# Refining an antibody against an archaeal zinc ribbon protein

The target is a zinc ribbon domain-containing protein from a Thorarchaeota archaeon.

Target sequence: MTSCIICGRPIQEEHRFCRYHQNAYEELRKMFDRWEKAYGSMQWHDYLEGVLKAEGTGIWVAEVIEAIKKEYVP

Starting antibody Fv, with heavy (HC) and light (LC) chains each numbered sequentially: VH: QVQLQQWGAGLLKPSETLSLTCAVYGVSSGLYADYWIRQPPGKGLEWIGEINQNGSTKYNPSLKSRVTISVDTSKNQFSLKLSSVTAADTAVYYCARGRLVLFGGMSWKIDIWGQGTMVTVSS VL: DIQMTQSPSSLSASVGDRVTITCRASQSINSYLNWYQQKPGKAPKLLIYAASRLQSGVPSRFSGSGSGTDFTLTISSLQPEDFATYYCQQADIRSVTFGQGTKLEIK

In silico complex, binder last:
Amino acid sequence: MTSCIICGRPIQEEHRFCRYHQNAYEELRKMFDRWEKAYGSMQWHDYLEGVLKAEGTGIWVAEVIEAIKKEYVP
Amino acid sequence: QVQLQQWGAGLLKPSETLSLTCAVYGVSSGLYADYWIRQPPGKGLEWIGEINQNGSTKYNPSLKSRVTISVDTSKNQFSLKLSSVTAADTAVYYCARGRLVLFGGMSWKIDIWGQGTMVTVSS
Amino acid sequence: DIQMTQSPSSLSASVGDRVTITCRASQSINSYLNWYQQKPGKAPKLLIYAASRLQSGVPSRFSGSGSGTDFTLTISSLQPEDFATYYCQQADIRSVTFGQGTKLEIK
């Protein structure tokens, strides 16, 4: 795979996303780890829905969440 | 719009258990946590503890051995129990809801409060 | 354990004055700080969240600043309805602590 699944920009190495969406994805993972340390386990899908609706969520984070949700749609 | 309404017994004797309930009306969006906060007469606000939407609790270390916060999801209510009360537990007790915000990191804004319940522990 | 210390504990001011209230955290809380106003017999009302963001419905004369350990609430031109007690509150998802309060009285 040579292009970002979200925007078509180039990807590098073994990533799924371009540099911009990859940074957003990694931030999303870091925040999830902090959430779980603070509050215990939570389903990834429920966390993503909550972040999508939170005040202050960035555009690239929202786009990553939407892309992940599409992969879970039957 | 979310609103909170709280109730419970306002007069207790020493050694009894304080029990308060907070009902949640309306629909919240995003991640939230529900709080109990108290205020002794003429004094400041003290966090008692919280319960998040997954049922995970956190308590003020100074009260932890006496506090239980629980949720009844079927009634959309959460509650506080504080055991072995003394005169030092006399206060106005508030329930509140915080919503997650993501400005430079994860934090809460606690913007929805119940009306408060005055609890007096007689001597 | 994070302690929040407000200064001053009380102050007197006149309508139209510029007022500042400070809050200091015992360790860094980044920008995870809220400010509340409380009038007698009422629940606290959120004014500022995330150190500097104005809550919906709060007049623009209220502002917040700071990060790390030192934070300030400013009222640019005091109005009669602003006489109240003000609390800061550290709002990191790991813990919750309130300052001791600042009573703002009419001069």
């Amino acid at each position: 795979m040579t292009s970002c699944i979200i925007c078509g920009r180039p990807i590098q190495e073994e990533h799924r996303f371009c540099r911009y969406h990859q940074n957003a994805y990694e931030e999303l993972r870091k925040m999830f780890d902090r959430w779980e340390k603070a509050y215990g386990s939570m389903q990834w899908h429920d966390y993503l829905e909550g972040v999508l609706k939170a005040e202050g969520t960035g555009i690239w984070v929202a786009e990553v969440i939407e892309a992940i949700k599409k992969e879970y749609v039957p | 719009q979310v609103q909170l309404q709280q109730w419970g017994a306002g007069l207790l004797k020493p050694s009894e258990t304080l029990s308060l309930t907070c009902a949640v009306y309306g629909v919240s969006s995003g991640l939230y946590a529900d709080y109990w906060i108290r205020q002794p007469p003429g004094k400041g606000l003290e966090w008692i503890g919280e319960i998040n939407q997954n049922g995970s609790t956190k308590y003020n270390p100074s009260l932890k051995s006496r506090v239980t916060i629980s949720v009844d999801t079927s009634k959309n209510q959460f509650s506080l129990k504080l055991s072995s009360v003394t005169a030092a537990d006399t206060a106005v007790y508030y329930c509140a809801r915080g919503r997650l915000v993501l400005f430079g990191g994860m934090s809460w804004k606690i913007d929805i409060w119940g009306q408060g319940t005055m609890v007096t522990v007689s001597s | 354990d994070i302690q929040m210390t407000q200064s001053p504990s009380s102050l007197s001011a006149s309508v139209g004055d510029r007022v500042t209230i400070t809050c200091r955290a015992s360790q860094s809380i980044n920008s995870y700080l809220n400010w509340y106003q409380q009038k007698p017999g009422k629940a606290p009302k959120l004014l500022i969240y995330a150190a500097s963001r104005l809550q919906s419905g709060v007049p623009s004369r209220f502002s917040g600043s700071g990060s790390g350990t030192d934070f300030t609430l400013t009222i640019s031109s005091l109005q009669p309805e602003d006489f109240a007690t003000y609390y800061c509150q550290q709002a990191d998802i790991r813990s919750v602590t309130f300052g001791q309060g600042t009573k703002l009285e009419i001069k």

Every structure and outcome here is a computed prediction, and none has been tested in an experiment.

## Candidate 1

We begin with HC S29->G + HC K58->S + HC F103->E. In the starting design, these residues rest against the target's K53, Y39 and the E55/G56 pair, respectively.

With this variant, binding is expected to decrease. No reliable bound structure emerges. Trimming two side chains and placing an acid near target E55 could each hurt, but their effects can't be separated. We keep the starting design.

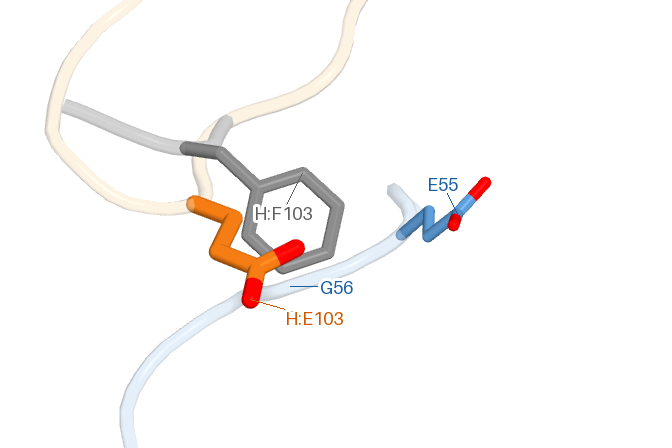
HC F103->E beside target E55 and G56, with the old side chain in gray, the new one in orange and target residues in blue. These views use one predicted model apiece and draw its polar contacts as dashes; a bond that most other predictions lack is treated as absent in the text.

## Candidate 2

HC L102->N changes a CDR-H3 leucine that packs against target V51, A54 and T57 and forms a backbone-to-backbone hydrogen bond with E55.

Against the starting design, this is predicted to leave binding about unchanged. Asparagine gives up V51 and A54 but hydrogen bonds to T57 through both side chain and backbone. Polar gains may offset the lost hydrophobic contact. The leucine stays.

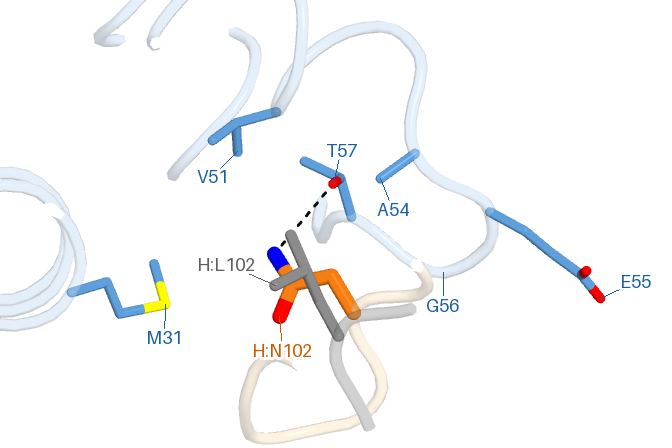
HC L102->N with target V51, A54, E55 and T57.

## Candidate 3

HC L102->Y replaces the same leucine, which lies against target V51, A54 and T57, with a large aromatic residue.

Adding it should make binding tighter. Tyrosine packs against target E27, M31, V51 and V61, hydrogen bonds to E27, and pairs its backbone with E55 and T57. Nearby, HC L100 gains contact with A54 and its own backbone bond to E55. The ring probably fills this hydrophobic site better while its hydroxyl reaches an acidic partner. This becomes the best design so far.

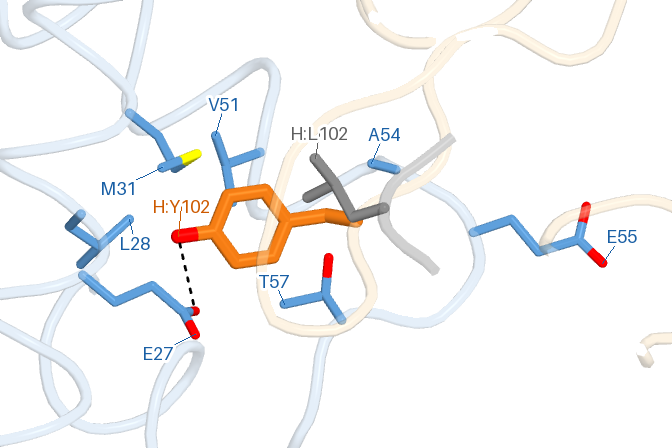
HC L102->Y with target E27, M31, V51, E55 and T57.

## Candidate 4

HC G104->Y adds a side chain at a CDR-H3 position that only grazes target E27.

Here, predicted affinity is roughly preserved. The tyrosine also makes little contact with E27, although HC Y102 picks up target L28. The added bulk seems to find little to hold, and the glycine is kept.

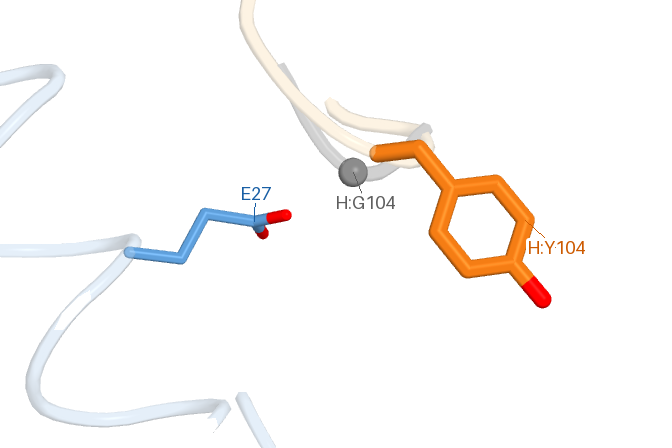
HC G104->Y near target E27.

## Candidate 5

LC Y32->P alters a CDR-L1 tyrosine that just brushes target R34.

Binding is expected to fall sharply relative to the best design so far, and the complex can no longer be modelled with confidence. Such a faint contact doesn't explain the drop. Proline may distort the loop, or the tyrosine may support its neighbors. The substitution is dropped.

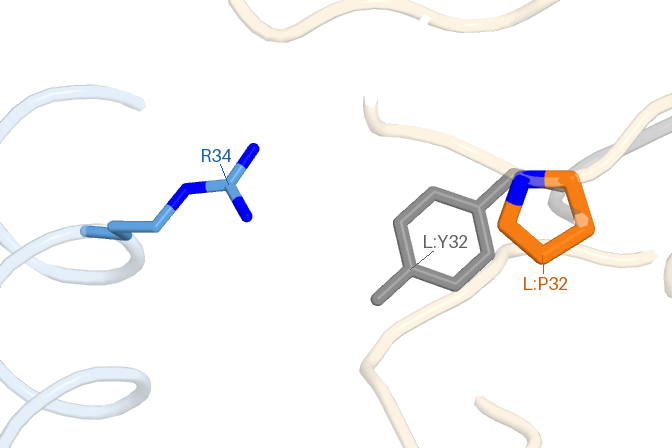
LC Y32->P near target R34.

## Candidate 6

HC Y102->F removes the hydroxyl from the tyrosine that hydrogen bonds to target E27 and packs against M31, V51 and V61.

This is predicted to make the antibody a poorer binder. Phenylalanine keeps those three hydrophobic partners but loses E27, and the backbone bond from HC L100 to target E55 disappears too. The hydroxyl therefore seems to contribute beyond the ring alone, perhaps by steadying the loop. The tyrosine stays.

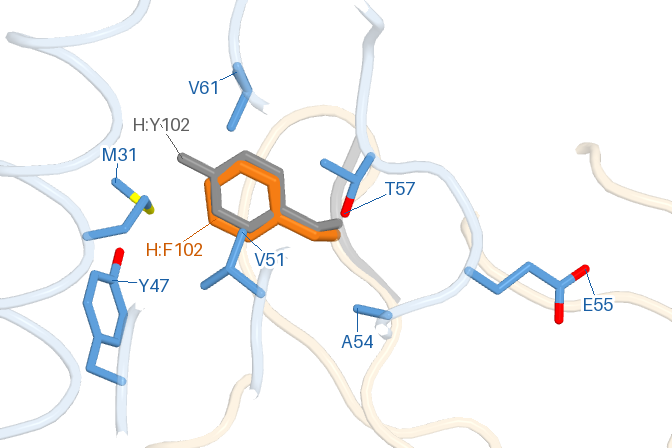
HC Y102->F with target M31, V51, T57 and V61.

## Candidate 7

Next comes HC N52->Y + HC V101->N + HC M106->Y. The CDR-H2 asparagine sits against target Y39, the valine skims E55, and the methionine packs against M31, W35 and Y47.

Together, these should make binding much weaker. The prediction yields no dependable binding arrangement. Two new rings may crowd surfaces that are already in contact, but no single substitution can be blamed. All three are discarded.

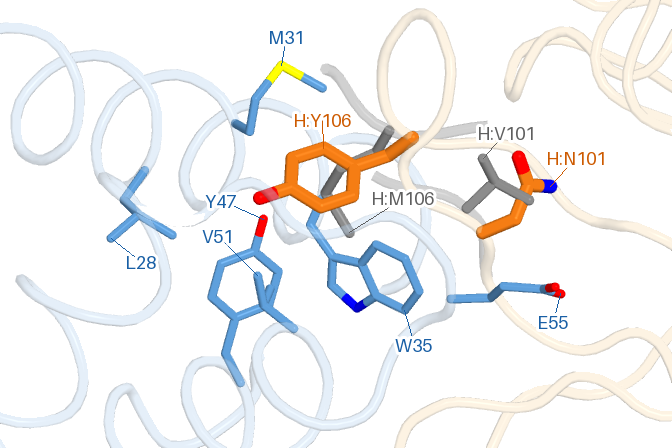
HC M106->Y + HC V101->N with target M31, W35, Y47 and E55.

## Candidate 8

LC D92->Y replaces a CDR-L3 aspartate that has no consistent contact with the target.

Predicted affinity drops steeply, and the antibody's placement becomes uncertain. Direct contacts don't account for this. Possibly the negative charge is useful near target R34, or the ring doesn't fit the loop. We keep the aspartate.

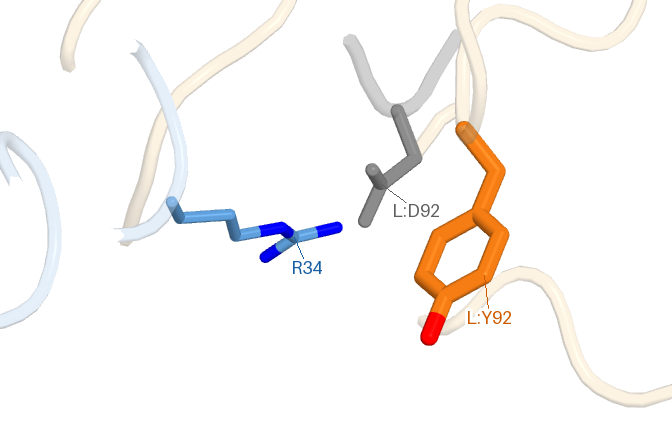
LC D92->Y near target R34.

## Candidate 9

This candidate is HC F103->Y + HC G104->A + LC Y49->F. The two HC residues only graze target G56 and E27, respectively, while the LC framework tyrosine packs against E55 and hydrogen bonds to it.

Binding is expected to stay about level with the best design so far. The HC contacts remain marginal, and LC F49 keeps the packing without the hydrogen bond. That bond may be dispensable, unless the other changes compensate. None is carried forward.

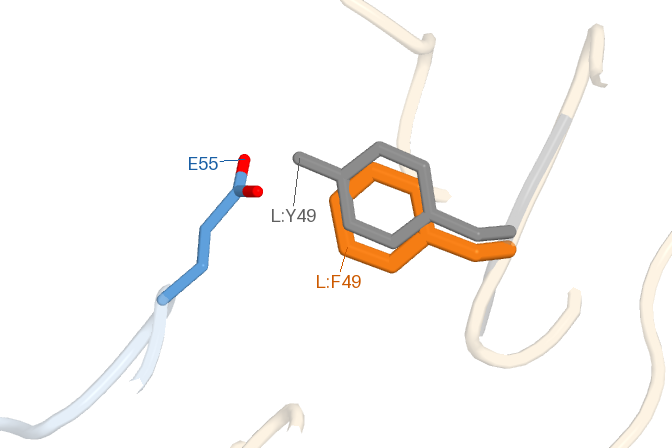
LC Y49->F beside target E55.

## Candidate 10

HC G104->T returns to the glycine at the fringe of target E27.

The predicted result is a poorer binder. Threonine hardly reaches E27 either, and HC L100 loses its backbone bond to target E55. Since the larger tyrosine was tolerated, size is an unlikely cause. Threonine's branching next to the backbone may instead disturb the loop's shape. Glycine remains.

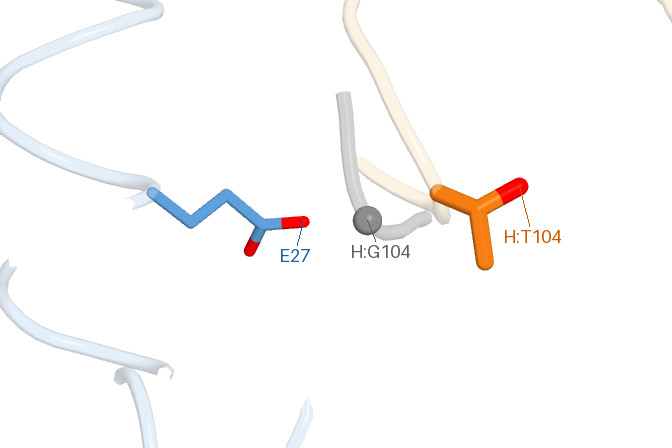
HC G104->T near target E27.

## Candidate 11

HC N54->K puts a positive charge at a CDR-H2 position in light contact with target S41 and M42.

This should make little difference to binding. Lysine only brushes M42, so its charge apparently has no partner. A salt bridge appears elsewhere, between LC D92 and target R34, without a clear net gain. The substitution is not kept.

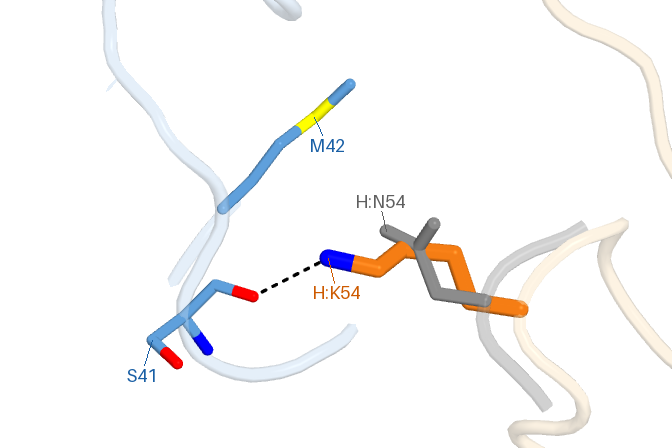
HC N54->K near target S41 and M42.

## Candidate 12

LC Y49->R swaps out the framework tyrosine that packs against and hydrogen bonds to target E55.

Predicted affinity slips, and no trustworthy complex is obtained. Arginine could in principle pair with E55, but HC K109 already does. Given that phenylalanine was tolerated in candidate 9, the aromatic ring may be what matters here. The tyrosine stays.

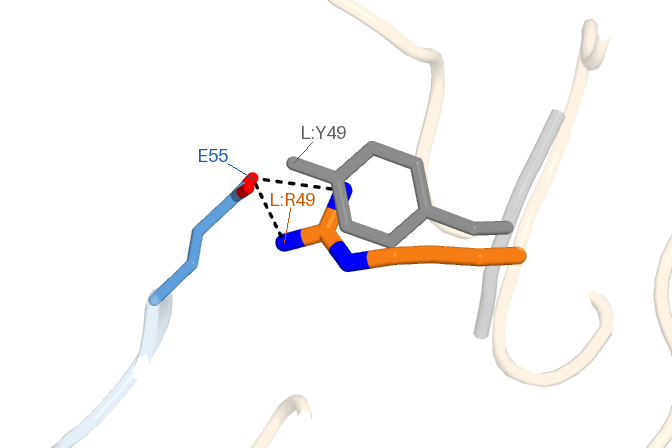
LC Y49->R beside target E55.

## Candidate 13

HC N52->V replaces the polar CDR-H2 residue lying against target Y39 with a hydrophobic one of similar size.

Binding is expected to increase. Valine still packs against Y39, while HC N54 gains a hydrogen bond to the Y39 backbone and HC Y102 reaches target L28. A compact nonpolar side chain probably suits the aromatic surface and may help position its neighbor. This is now the best design so far.

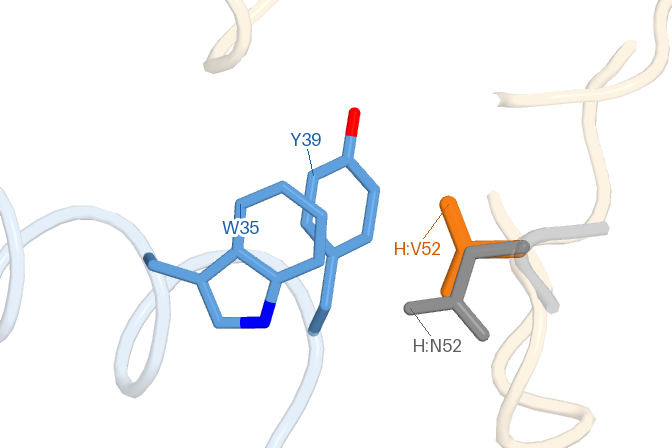
HC N52->V with target W35 and Y39.

## Candidate 14

In HC K58->Q + HC F103->I + HC K109->R, the first lysine rests against target Y39, the phenylalanine skims G56, and the second lysine forms a salt bridge with E55.

The set is predicted to give a better binder. HC R109 keeps the salt bridge and adds packing against E55, and HC I103 settles against G56. HC Q58 only grazes A38 and Y39, and some contacts go, including the bond from HC S56 to the Y39 backbone. A closer fit around target E55 and G56 may outweigh those losses, though no one substitution can take the credit. All three enter the best design so far.

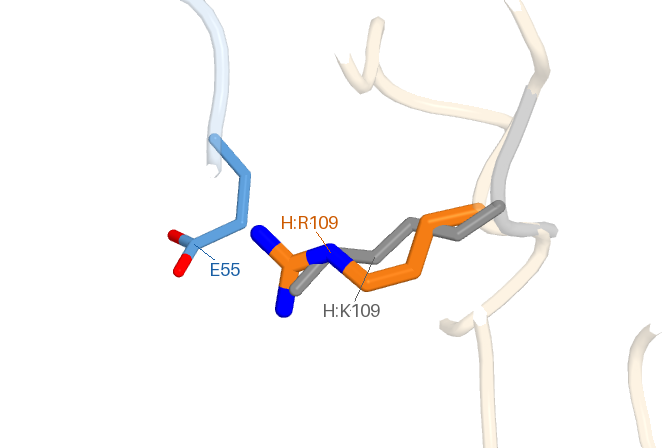
HC K109->R beside target E55.

## Candidate 15

We move to HC S56->G + HC L100->Y + LC R94->F. The serine lies against target Y39, the leucine touches A54 and bonds to the E55 backbone, and the arginine packs against A38.

These should make binding weaker. HC Y100 adds packing and a hydrogen bond with target Y47, and LC F94 spreads across R34, K37 and A38. However, HC G56 nearly lets go of Y39, and HC R109 loses its packing against E55. Those losses may matter more than the gains, but the contacts don't settle it. The set is dropped.

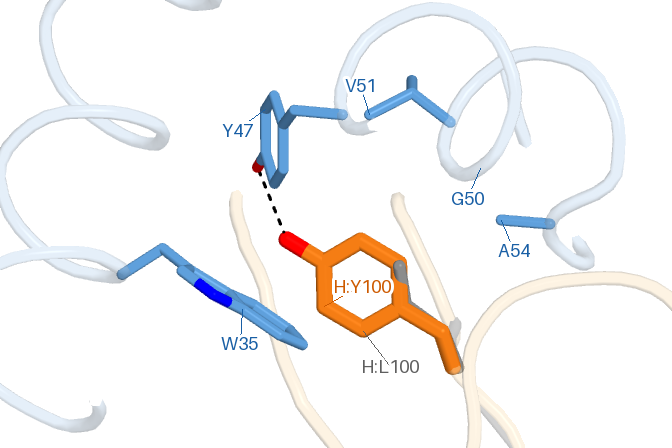
HC L100->Y with target Y47 and A54.

## Candidate 16

HC Y102->L restores the original leucine in place of the tyrosine that contacts target E27, M31, V51 and V61.

Predicted affinity falls a long way. Leucine touches M31, V51 and A54 but loses E27, V61 and the backbone bond to T57. HC L100 also lets go of target A54 and E55, and HC I103 of G56. This suggests that the tyrosine anchors the whole stretch of loop, so it stays.

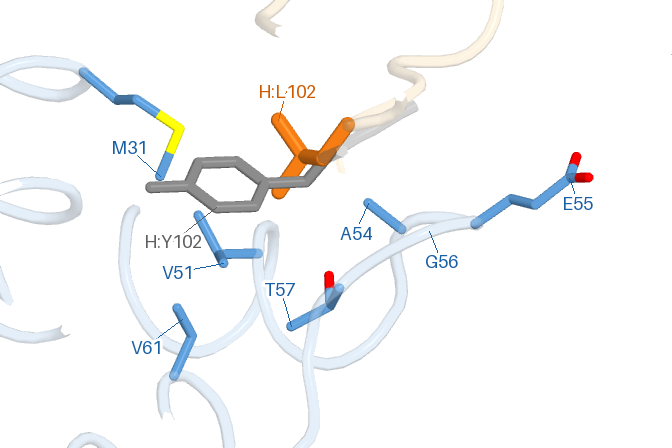
HC Y102->L with target M31, V51, A54, T57 and V61.

## Candidate 17

HC V52->F + HC Y102->L + HC I103->F changes the valine against target Y39, the tyrosine bonded to E27, and the isoleucine against G56.

Binding is expected to decrease greatly. HC F52 spans target W35, Y39 and M42, and HC F103 covers E55 and G56, but HC L102 again misses E27 and V61. The leucine alone caused a large predicted drop in candidate 16, so it could explain this one, leaving the phenylalanines' effects unclear. None is kept.

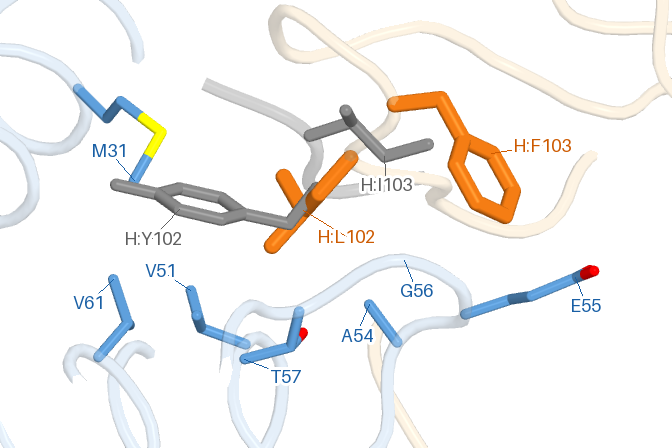
HC Y102->L + HC I103->F with target V51, A54, E55, G56 and T57.

## The final design

The best design overall is candidate 14, carrying HC N52->V + HC K58->Q + HC L102->Y + HC F103->I + HC K109->R. It is predicted to bind far better than the starting antibody, through a confidently modelled interface.

Final sequence: VH: QVQLQQWGAGLLKPSETLSLTCAVYGVSSGLYADYWIRQPPGKGLEWIGEIVQNGSTQYNPSLKSRVTISVDTSKNQFSLKLSSVTAADTAVYYCARGRLVYIGGMSWRIDIWGQGTMVTVSS VL: DIQMTQSPSSLSASVGDRVTITCRASQSINSYLNWYQQKPGKAPKLLIYAASRLQSGVPSRFSGSGSGTDFTLTISSLQPEDFATYYCQQADIRSVTFGQGTKLEIK

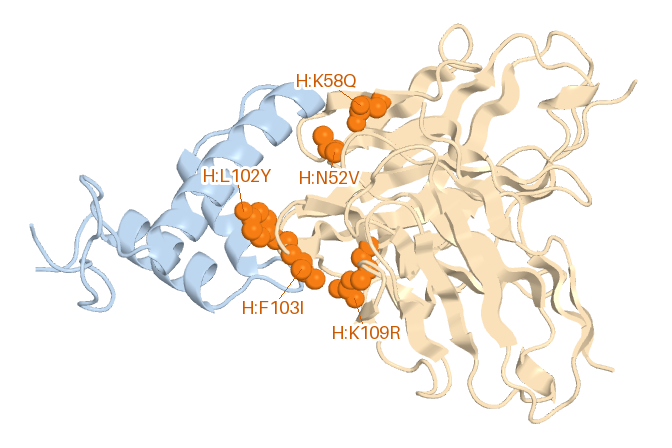
The final complex, with the target in pale blue, the antibody in pale orange and side chains that differ from the start as orange spheres.

## What this target wants

The predictions most clearly favor tyrosine at HC 102, with a ring for target M31, V51 and V61 and a hydroxyl for E27. Phenylalanine and leucine both fall short of it.

Around target W35 and Y39, they favor a compact hydrophobic residue, valine, at HC 52. HC L31, HC M106, HC W108 and LC I93 supply further packing, and HC E50 hydrogen bonds to Y39, though none of these was varied alone.

At target E55, the favored design combines backbone bonds from HC L100 and HC Y102, a positive charge at HC 109 and an aromatic ring at LC 49. HC R109 and HC I103 are supported only as a set with HC Q58. LC D92 is worth keeping, as it pairs with target R34 in the final model.

The predictions argue against proline at LC 32, arginine at LC 49, tyrosine at LC 92 and threonine at HC 104. Three of those positions had little or no contact with the target when changed, so a residue at the edge of the interface is not necessarily free to vary.